The target is a phospholipase A2-like domain-containing protein from Bacillota.

Target sequence: MEKRRTRPLRGFCIFPGYKWCGPGCSGPGAPINDVDACCKAHDYCYRKYGSSCRCDRSFLDCLRPKVNSYSQKGRQAAIMYNYMKLKYRFTCTFFK

Starting minibinder sequence: ESELERKKREFYREAKRSLKEQVRLIRALAKSEEDAREQKEQIFRMFYDLMHEDIGMTEEEFEEFLEEVL

A model of the two together, with the target as the first chain:
């Protein structure tokens, strides 16, 4: 019997294997690790409240303890954290 | 010079510094040159969207911005 699993839905996930991190990268499926889980929560926050600074702040808080320089996951978290920190600073505080 | 123009220049400067660091991290993480290229392409798309939305950067201006980063 052929597998029922289809190709991943169209999306632009930034890291190999991730399901929820990146523009147009919104599942389906379980996040592959806790950094991807932060991205999933952020996507769901946007679905519920729209694009909002509260969602972005929560995403930063989720990512911050996962950032480090000594693991692949930690450096992936750093990439996402640094991007969102820049976005948050200039979209939610600096330009407002 | 207006306050808005000053803020846009500061954002441009900080975005450049941030993207340089992101590229460095991607290069350190990537398993191959192809993997690095794919991840860089994704982060470049994310930065373009941000720069376009926040300071009105055109595609042409973003290409120049990238040359300064790389």
């Amino acid at each position: 019997m052929e597998k029922r699993r289809t190709r991943p839905l169209r999306g632009f996930c930034i890291f190999p294997g991730y399901k929820w991190c990146g523009p147009g990268c919104s599942g389906p499926g379980a996040p592959i690790n806790d950094v991807d889980a932060c991205c999933k929560a952020h996507d769901y926050c946007y679905r519920k409240y729209g694009s909002s600074c509260r969602c972005d702040r929560s995403f930063l808080d989720c990512l911050r303890p996962k950032v480090n320089s000594y693991s692949q996951k930690g450096r992936q978290a750093a990439i996402m954290y640094n991007y969102m920190k820049l976005k948050y600073r200039f979209t939610c505080t600096f330009f407002k | 010079e207006s306050e808005l123009e000053r803020k846009k220049r500061e954002f441009y400067r900080e975005a450049k510094r941030s993207l340089k660091e992101q590229v460095r991290l991607i290069r350190a993480l990537a398993k191959s040159e192809e993997d690095a290229r794919e991840q860089k392409e994704q982060i470049f798309r994310m930065f373009y969207d941000l720069m376009h939305e926040d300071i009105g950067m055109t595609e042409e201006e973003f290409e120049e911005f990238l040359e300064e980063v790389l």

All structures and effects on binding are computed predictions, untested by experiment.

## Candidate 1: A28Q

The A28Q variant is predicted to engage the target less strongly than the starting design. The alanine, on binder helix 1, has no steady partner, and glutamine only grazes target R75. Further away, binder F11 and E14 lose target F95 and F90, respectively, which may outweigh a new contact between binder D54 and target F90.

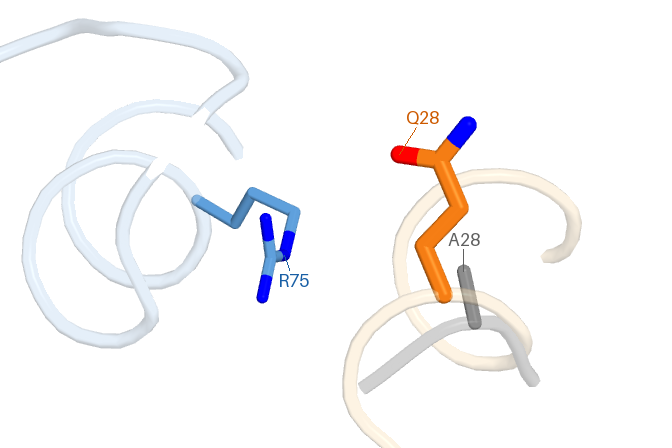
A28Q beside target R75, with the old side chain gray, the new one orange and target residues blue. The close-ups each come from a single predicted structure, whose polar contacts are dashed; a bond that most other predictions lack is treated as absent in the text.

## Candidate 2: L29K+F47I

L29K+F47I is expected to lower affinity sharply. In the incumbent, L29 on binder helix 1 rests against target Q72, R75 and Q76, and F47 on helix 2 against target Y83 and L86. The candidate cannot be placed reliably. A positive charge near an arginine and the loss of an aromatic ring are both plausible causes.

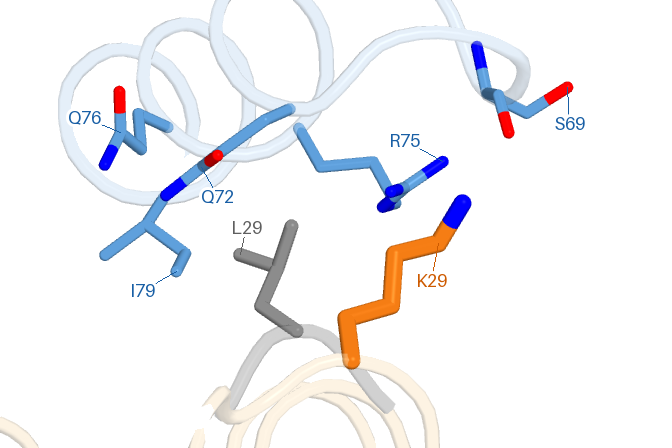
L29K overlaid on the incumbent's pose, near target Q72, R75 and Q76.

## Candidate 3: A15I

With A15I introduced, predicted affinity falls steeply. This helix 1 alanine just reaches target L86, and the isoleucine variant has no dependable binding mode. I suspect there is too little room for a larger side chain.

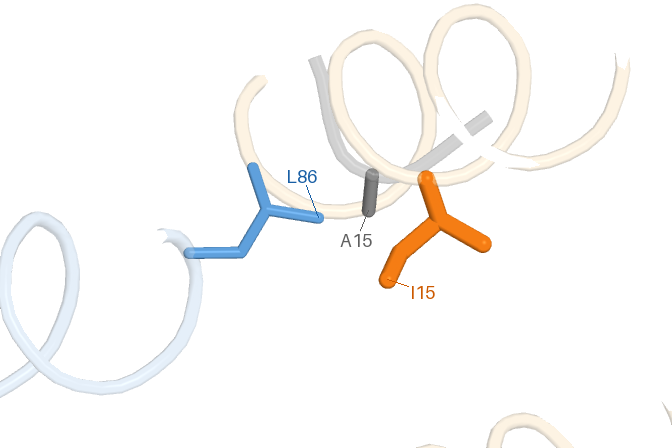
A15I beside target L86.

## Candidate 4: F11H+I26H

Given F11H+I26H, both on helix 1, the binder is predicted to bind less strongly. Histidine at 11 keeps target L86 and F90 but loses F95, while position 26 skims target I79 as before. The pose shifts, and binder E10 parts from target R89 and F94. A smaller, more polar ring probably suits the hydrophobic patch less well, though I26H may contribute.

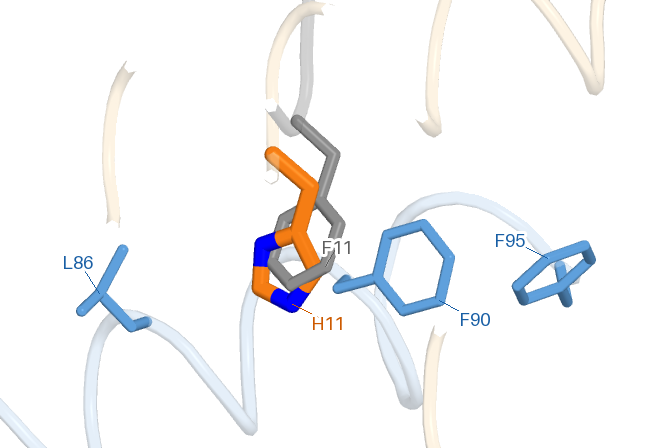
F11H among target L86, F90 and F95.

## Candidate 5: L50K+D54P

It would seem that L50K+D54P leaves modeled affinity far lower. On the incumbent's helix 2, L50 lies against target L86 and K87, and D54 against target F95. No trustworthy complex emerges for the candidate. The lysine may be repelled by target K87, and the proline may disrupt the helix.

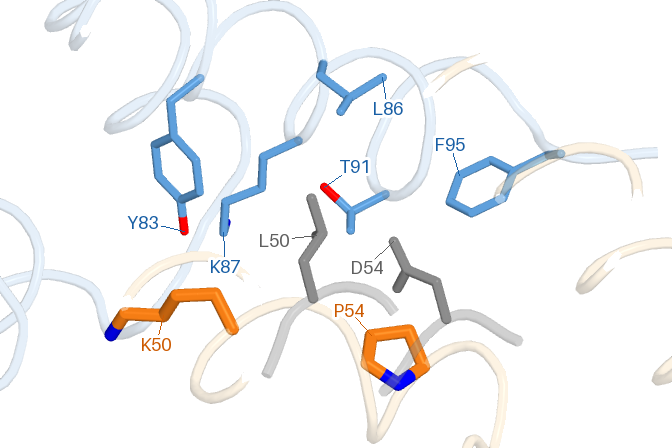
L50K+D54P with target Y83, L86, K87, T91 and F95.

## Candidate 6: E10I

The E10I variant is predicted to engage the target far more strongly than the incumbent. The glutamate on helix 1 forms a salt bridge with target R89 and touches F94. Isoleucine gives up the bridge but lies against both target F90 and F94, while binder D54 gains target T91. Covering those rings with a nonpolar side chain is apparently worth more than the ion pair. E10I is carried forward.

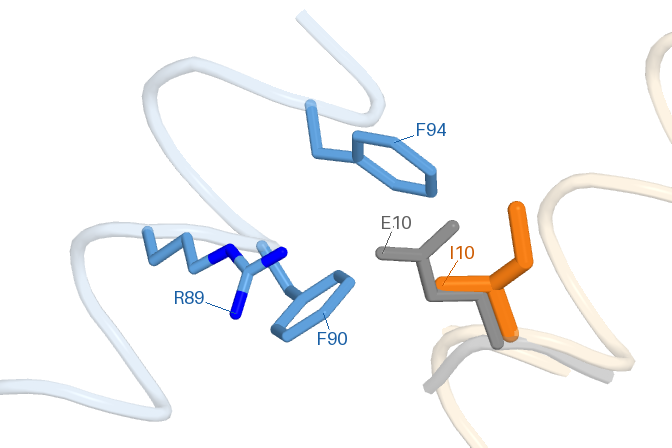
E10I with target R89, F90 and F94.

## Candidate 7: D54L+I55W

D54L+I55W, on helix 2, is expected to lower affinity greatly. The incumbent's D54 hydrogen-bonds to target T91, and both original residues contact target F95. Leucine now only brushes T91, tryptophan finds no steady partner, and binder K7 loses its hydrogen bond to the target F94 backbone. The indole may be too bulky, but this pair cannot separate the two effects.

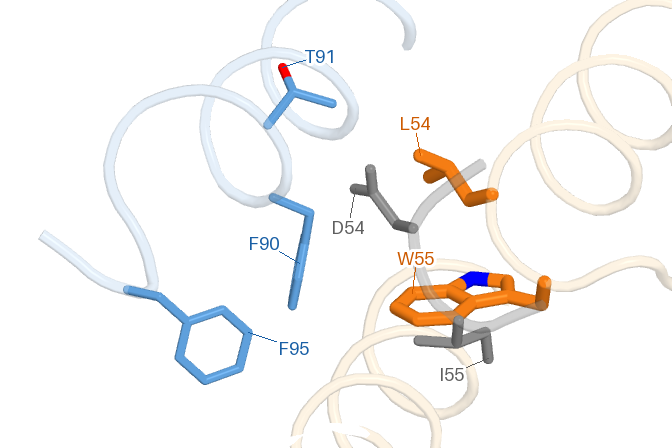
D54L+I55W near target F90, T91 and F95.

## Candidate 8: E41K

With E41K introduced, computed affinity holds about steady. Neither side chain at this helix 2 position keeps in contact with the target, which probably explains why charge reversal is tolerated. A salt bridge between binder E14 and target R89 disappears at no evident cost. The incumbent stays.

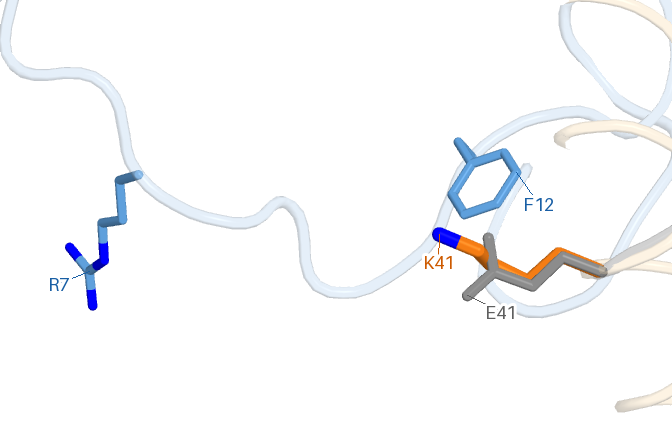
E41K with target R7 and F12.

## Candidate 9: I43V

If it carries I43V, the binder is expected to bind much less strongly. Both residues reach from helix 2 to I14 in a target loop, so the local contacts do not explain the drop. Binder D54 does lose its hydrogen bond to target T91 and its contact with F95, hinting that the shorter side chain reseats the helix.

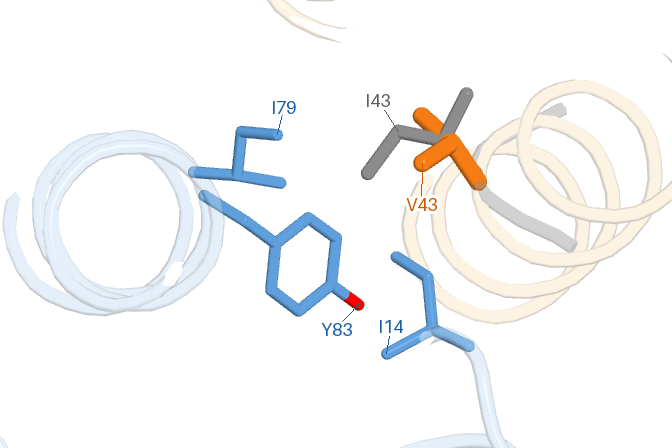
I43V with target I14, I79 and Y83.

## Candidate 10: Q42S

Q42S appears to leave predicted affinity about where it was. The helix 2 glutamine lies along target F12 and I14; serine keeps I14 and hydrogen-bonds to the F12 backbone. That bond may offset the reduced packing, including a lost contact between binder I10 and target F90. The substitution is not kept.

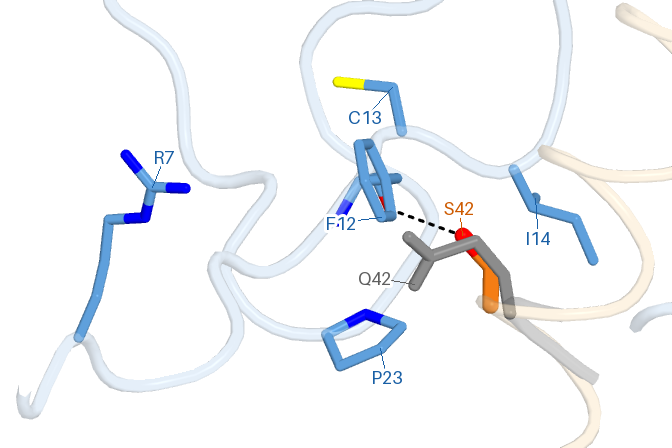
Q42S beside target F12, C13 and I14.

## Candidate 11: Q22Y+L29Y

The Q22Y+L29Y variant is modeled as engaging the target far less strongly. On the incumbent's helix 1, Q22 lightly contacts target A78, I79, N82 and Y83, and L29 sits against target Q72, R75 and Q76. With two tyrosines there is no convincing placement, perhaps because one or both rings hold the facing helices apart.

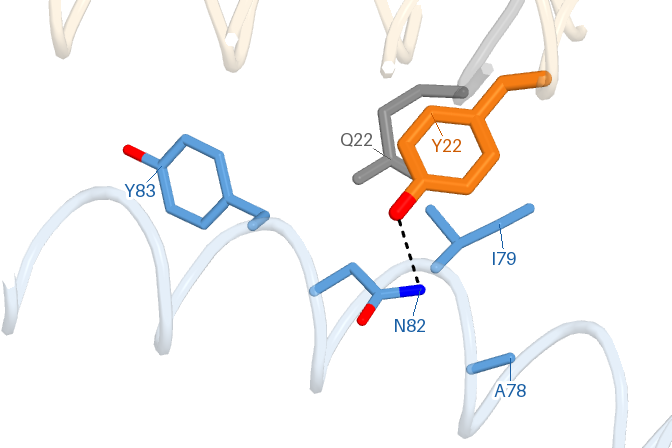
Q22Y with target A78, I79, N82 and Y83.

## Candidate 12: S18M

S18M is expected to lower affinity substantially. The helix 1 serine scarcely reaches target N82 and L86, whereas methionine presses against both. Meanwhile binder L50 loses target L86, and binder D54 loses its bond to target T91 and its contact with F95. The longer side chain seems to gain its contacts at the expense of helix 2.

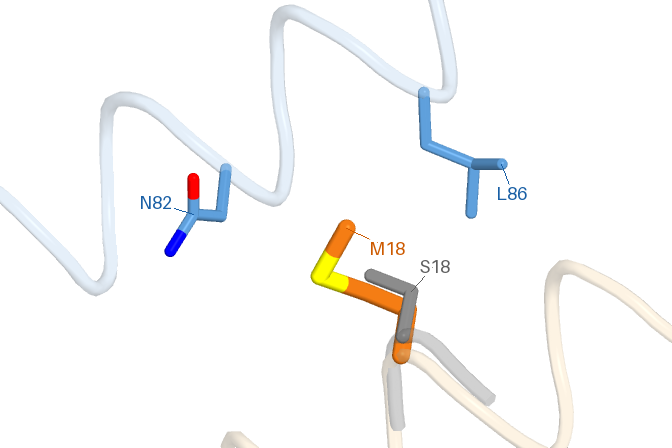
S18M beside target N82 and L86.

## Candidate 13: F47I+L50V

With F47I+L50V in helix 2, predicted affinity drops a long way. Position 47 keeps target Y83, and position 50 keeps target K87 and adds F90, but both let go of target L86. Binder I10 and E14 also lose target F90. Smaller, beta-branched residues probably fill this space poorly. Both candidates containing F47I fare badly, although neither tests it alone.

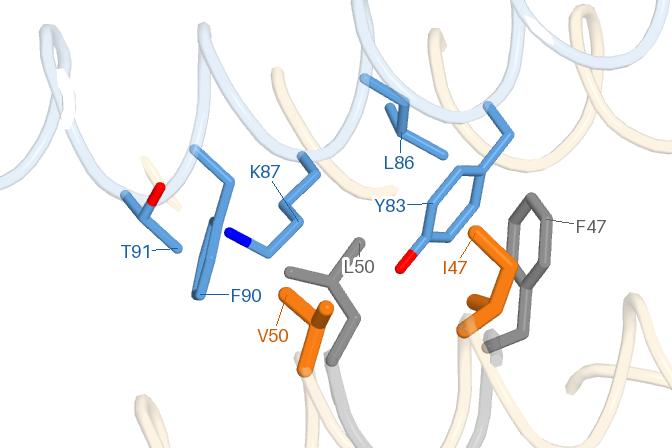
F47I+L50V with target Y83, L86, K87 and F90.

## Candidate 14: Q42S+D54L

Given Q42S+D54L, the binder is predicted to bind about as strongly, and the incumbent stays. Serine retains target I14 but not F12. Leucine gives up the hydrogen bond to target T91 and settles against F90, T91 and F95, so nonpolar contact can apparently replace that bond. This points toward I55W, or its pairing with leucine, as the trouble in candidate 7.

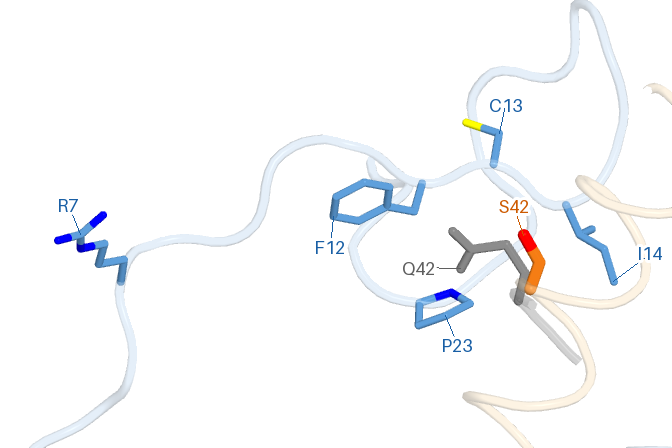
Q42S near target F12, I14 and P23.

## Candidate 15: D54G

It would seem that D54G leaves computed affinity lower. Glycine loses both the bond and the packing with target T91, and keeps only a glancing contact with target F95. Since aspartate and leucine can each serve, the position probably needs a side chain to fill the space; glycine may also loosen the helix.

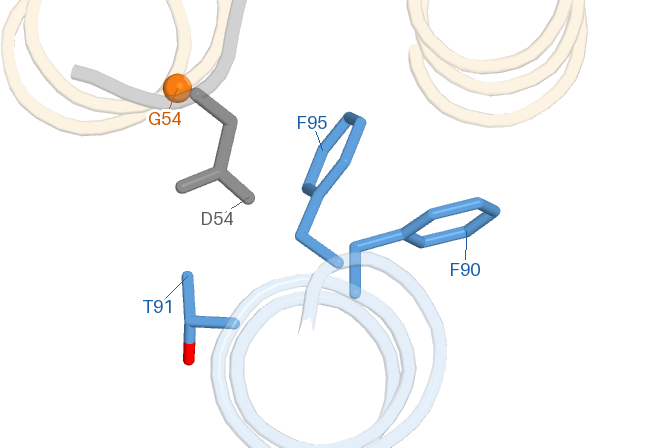
D54G with target F90, T91 and F95.

## Candidate 16: Q42R

The Q42R variant is predicted to engage the target less strongly. Arginine keeps target F12 and I14 and adds a hydrogen bond to the C13 backbone. At the far end of the interface, however, binder K7 and D54 lose their bonds to target F94 and T91, and binder F11 loses target F95. Those losses may outweigh the local gain.

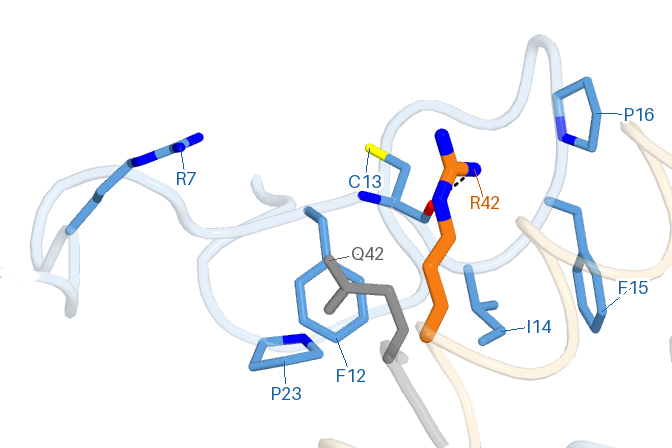
Q42R beside target F12, C13 and I14.

## Candidate 17: Q22N+L29V

Q22N+L29V is expected to raise affinity. Where glutamine makes only light contacts, asparagine sits against target I79 and hydrogen-bonds to its backbone and to target N82. Valine preserves leucine's contacts with target Q72, R75 and Q76, and its backbone bonds to Q72. Binder S18 gains a bond to the target N82 backbone, and binder L25 gains target R75 and A78. Shorter side chains plausibly let helix 1 sit closer, though neither can be credited alone. Both join E10I in the incumbent.

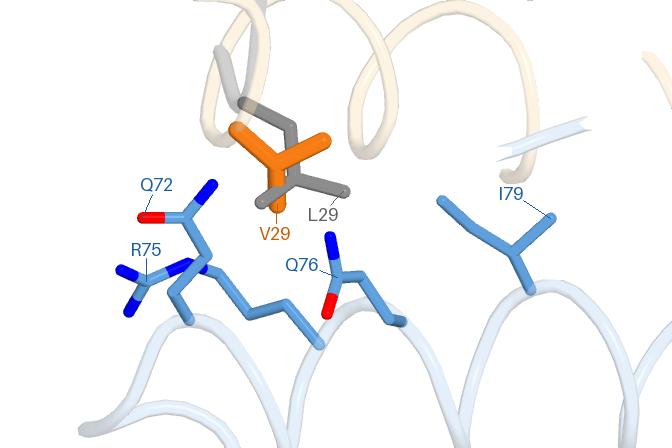
L29V with target Q72, R75, Q76 and I79.

## Candidate 18: F11W+A15Y

With F11W+A15Y in helix 1, modeled affinity falls sharply. Tryptophan keeps target F90 and F95 but loses L86, which tyrosine now contacts more fully than alanine does. Binder L50 loses target Y83, and binder D54 loses target T91. Crowding would fit both this result and A15I, though either ring could be responsible.

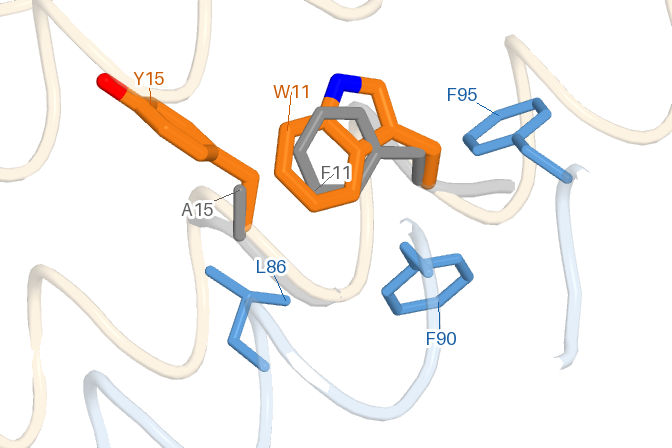
F11W+A15Y among target L86, F90 and F95.

## Candidate 19: I10A+E59H

If it carries I10A+E59H, the binder is expected to bind less strongly. Alanine loses isoleucine's contacts with target F90 and F94, while position 59, on helix 3, has no steady partner either way. The truncation at 10 is therefore the likelier cause, and a restored salt bridge between binder E14 and target R89 does not make up the loss.

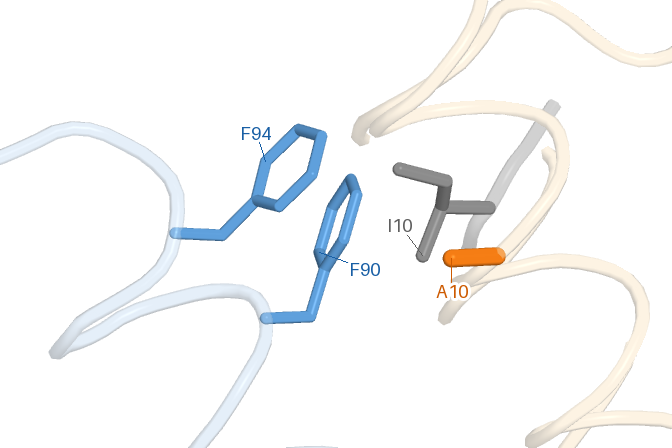
I10A beside target F90 and F94.

## What the predictions favor

The best design is candidate 17, which carries E10I+Q22N+L29V and is predicted to bind far more strongly than the starting design, with a confidently modeled interface.

Final sequence: ESELERKKRIFYREAKRSLKENVRLIRAVAKSEEDAREQKEQIFRMFYDLMHEDIGMTEEEFEEFLEEVL

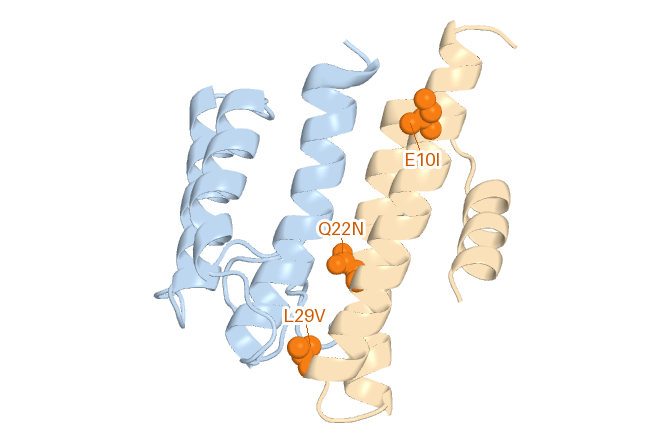
The final complex, with the target pale blue, the binder pale orange and the E10I, Q22N and L29V side chains as orange spheres.

Above all, the predictions favor nonpolar cover for target L86, F90, F94 and F95. Binder I10 and F11 supply it from helix 1, and F47, L50 and I55 from helix 2, while binder K7 bonds to the target F94 backbone. Position 54 appears to need a side chain that reaches target T91, whether aspartate or leucine. Salt bridges to target R89 look dispensable.

Along the rest of binder helix 1, they favor compact residues: alanine at 15, small hydrogen-bonding side chains at 18 and 22 facing target N82, and valine at 29, with L25 against the target helix between them. At the target loop around F12 and I14, binder position 43 prefers isoleucine to valine, and 42 accepts glutamine or serine better than arginine.

The predictions argue against bulk at binder positions 15 and 18, glutamine at 28 and glycine at 54. Less directly, since these substitutions come in pairs, they also disfavor large rings at 22, 29 and 55, replacing F11, shrinking 10, 47 or 50, lysine at 29 or 50, and proline at 54.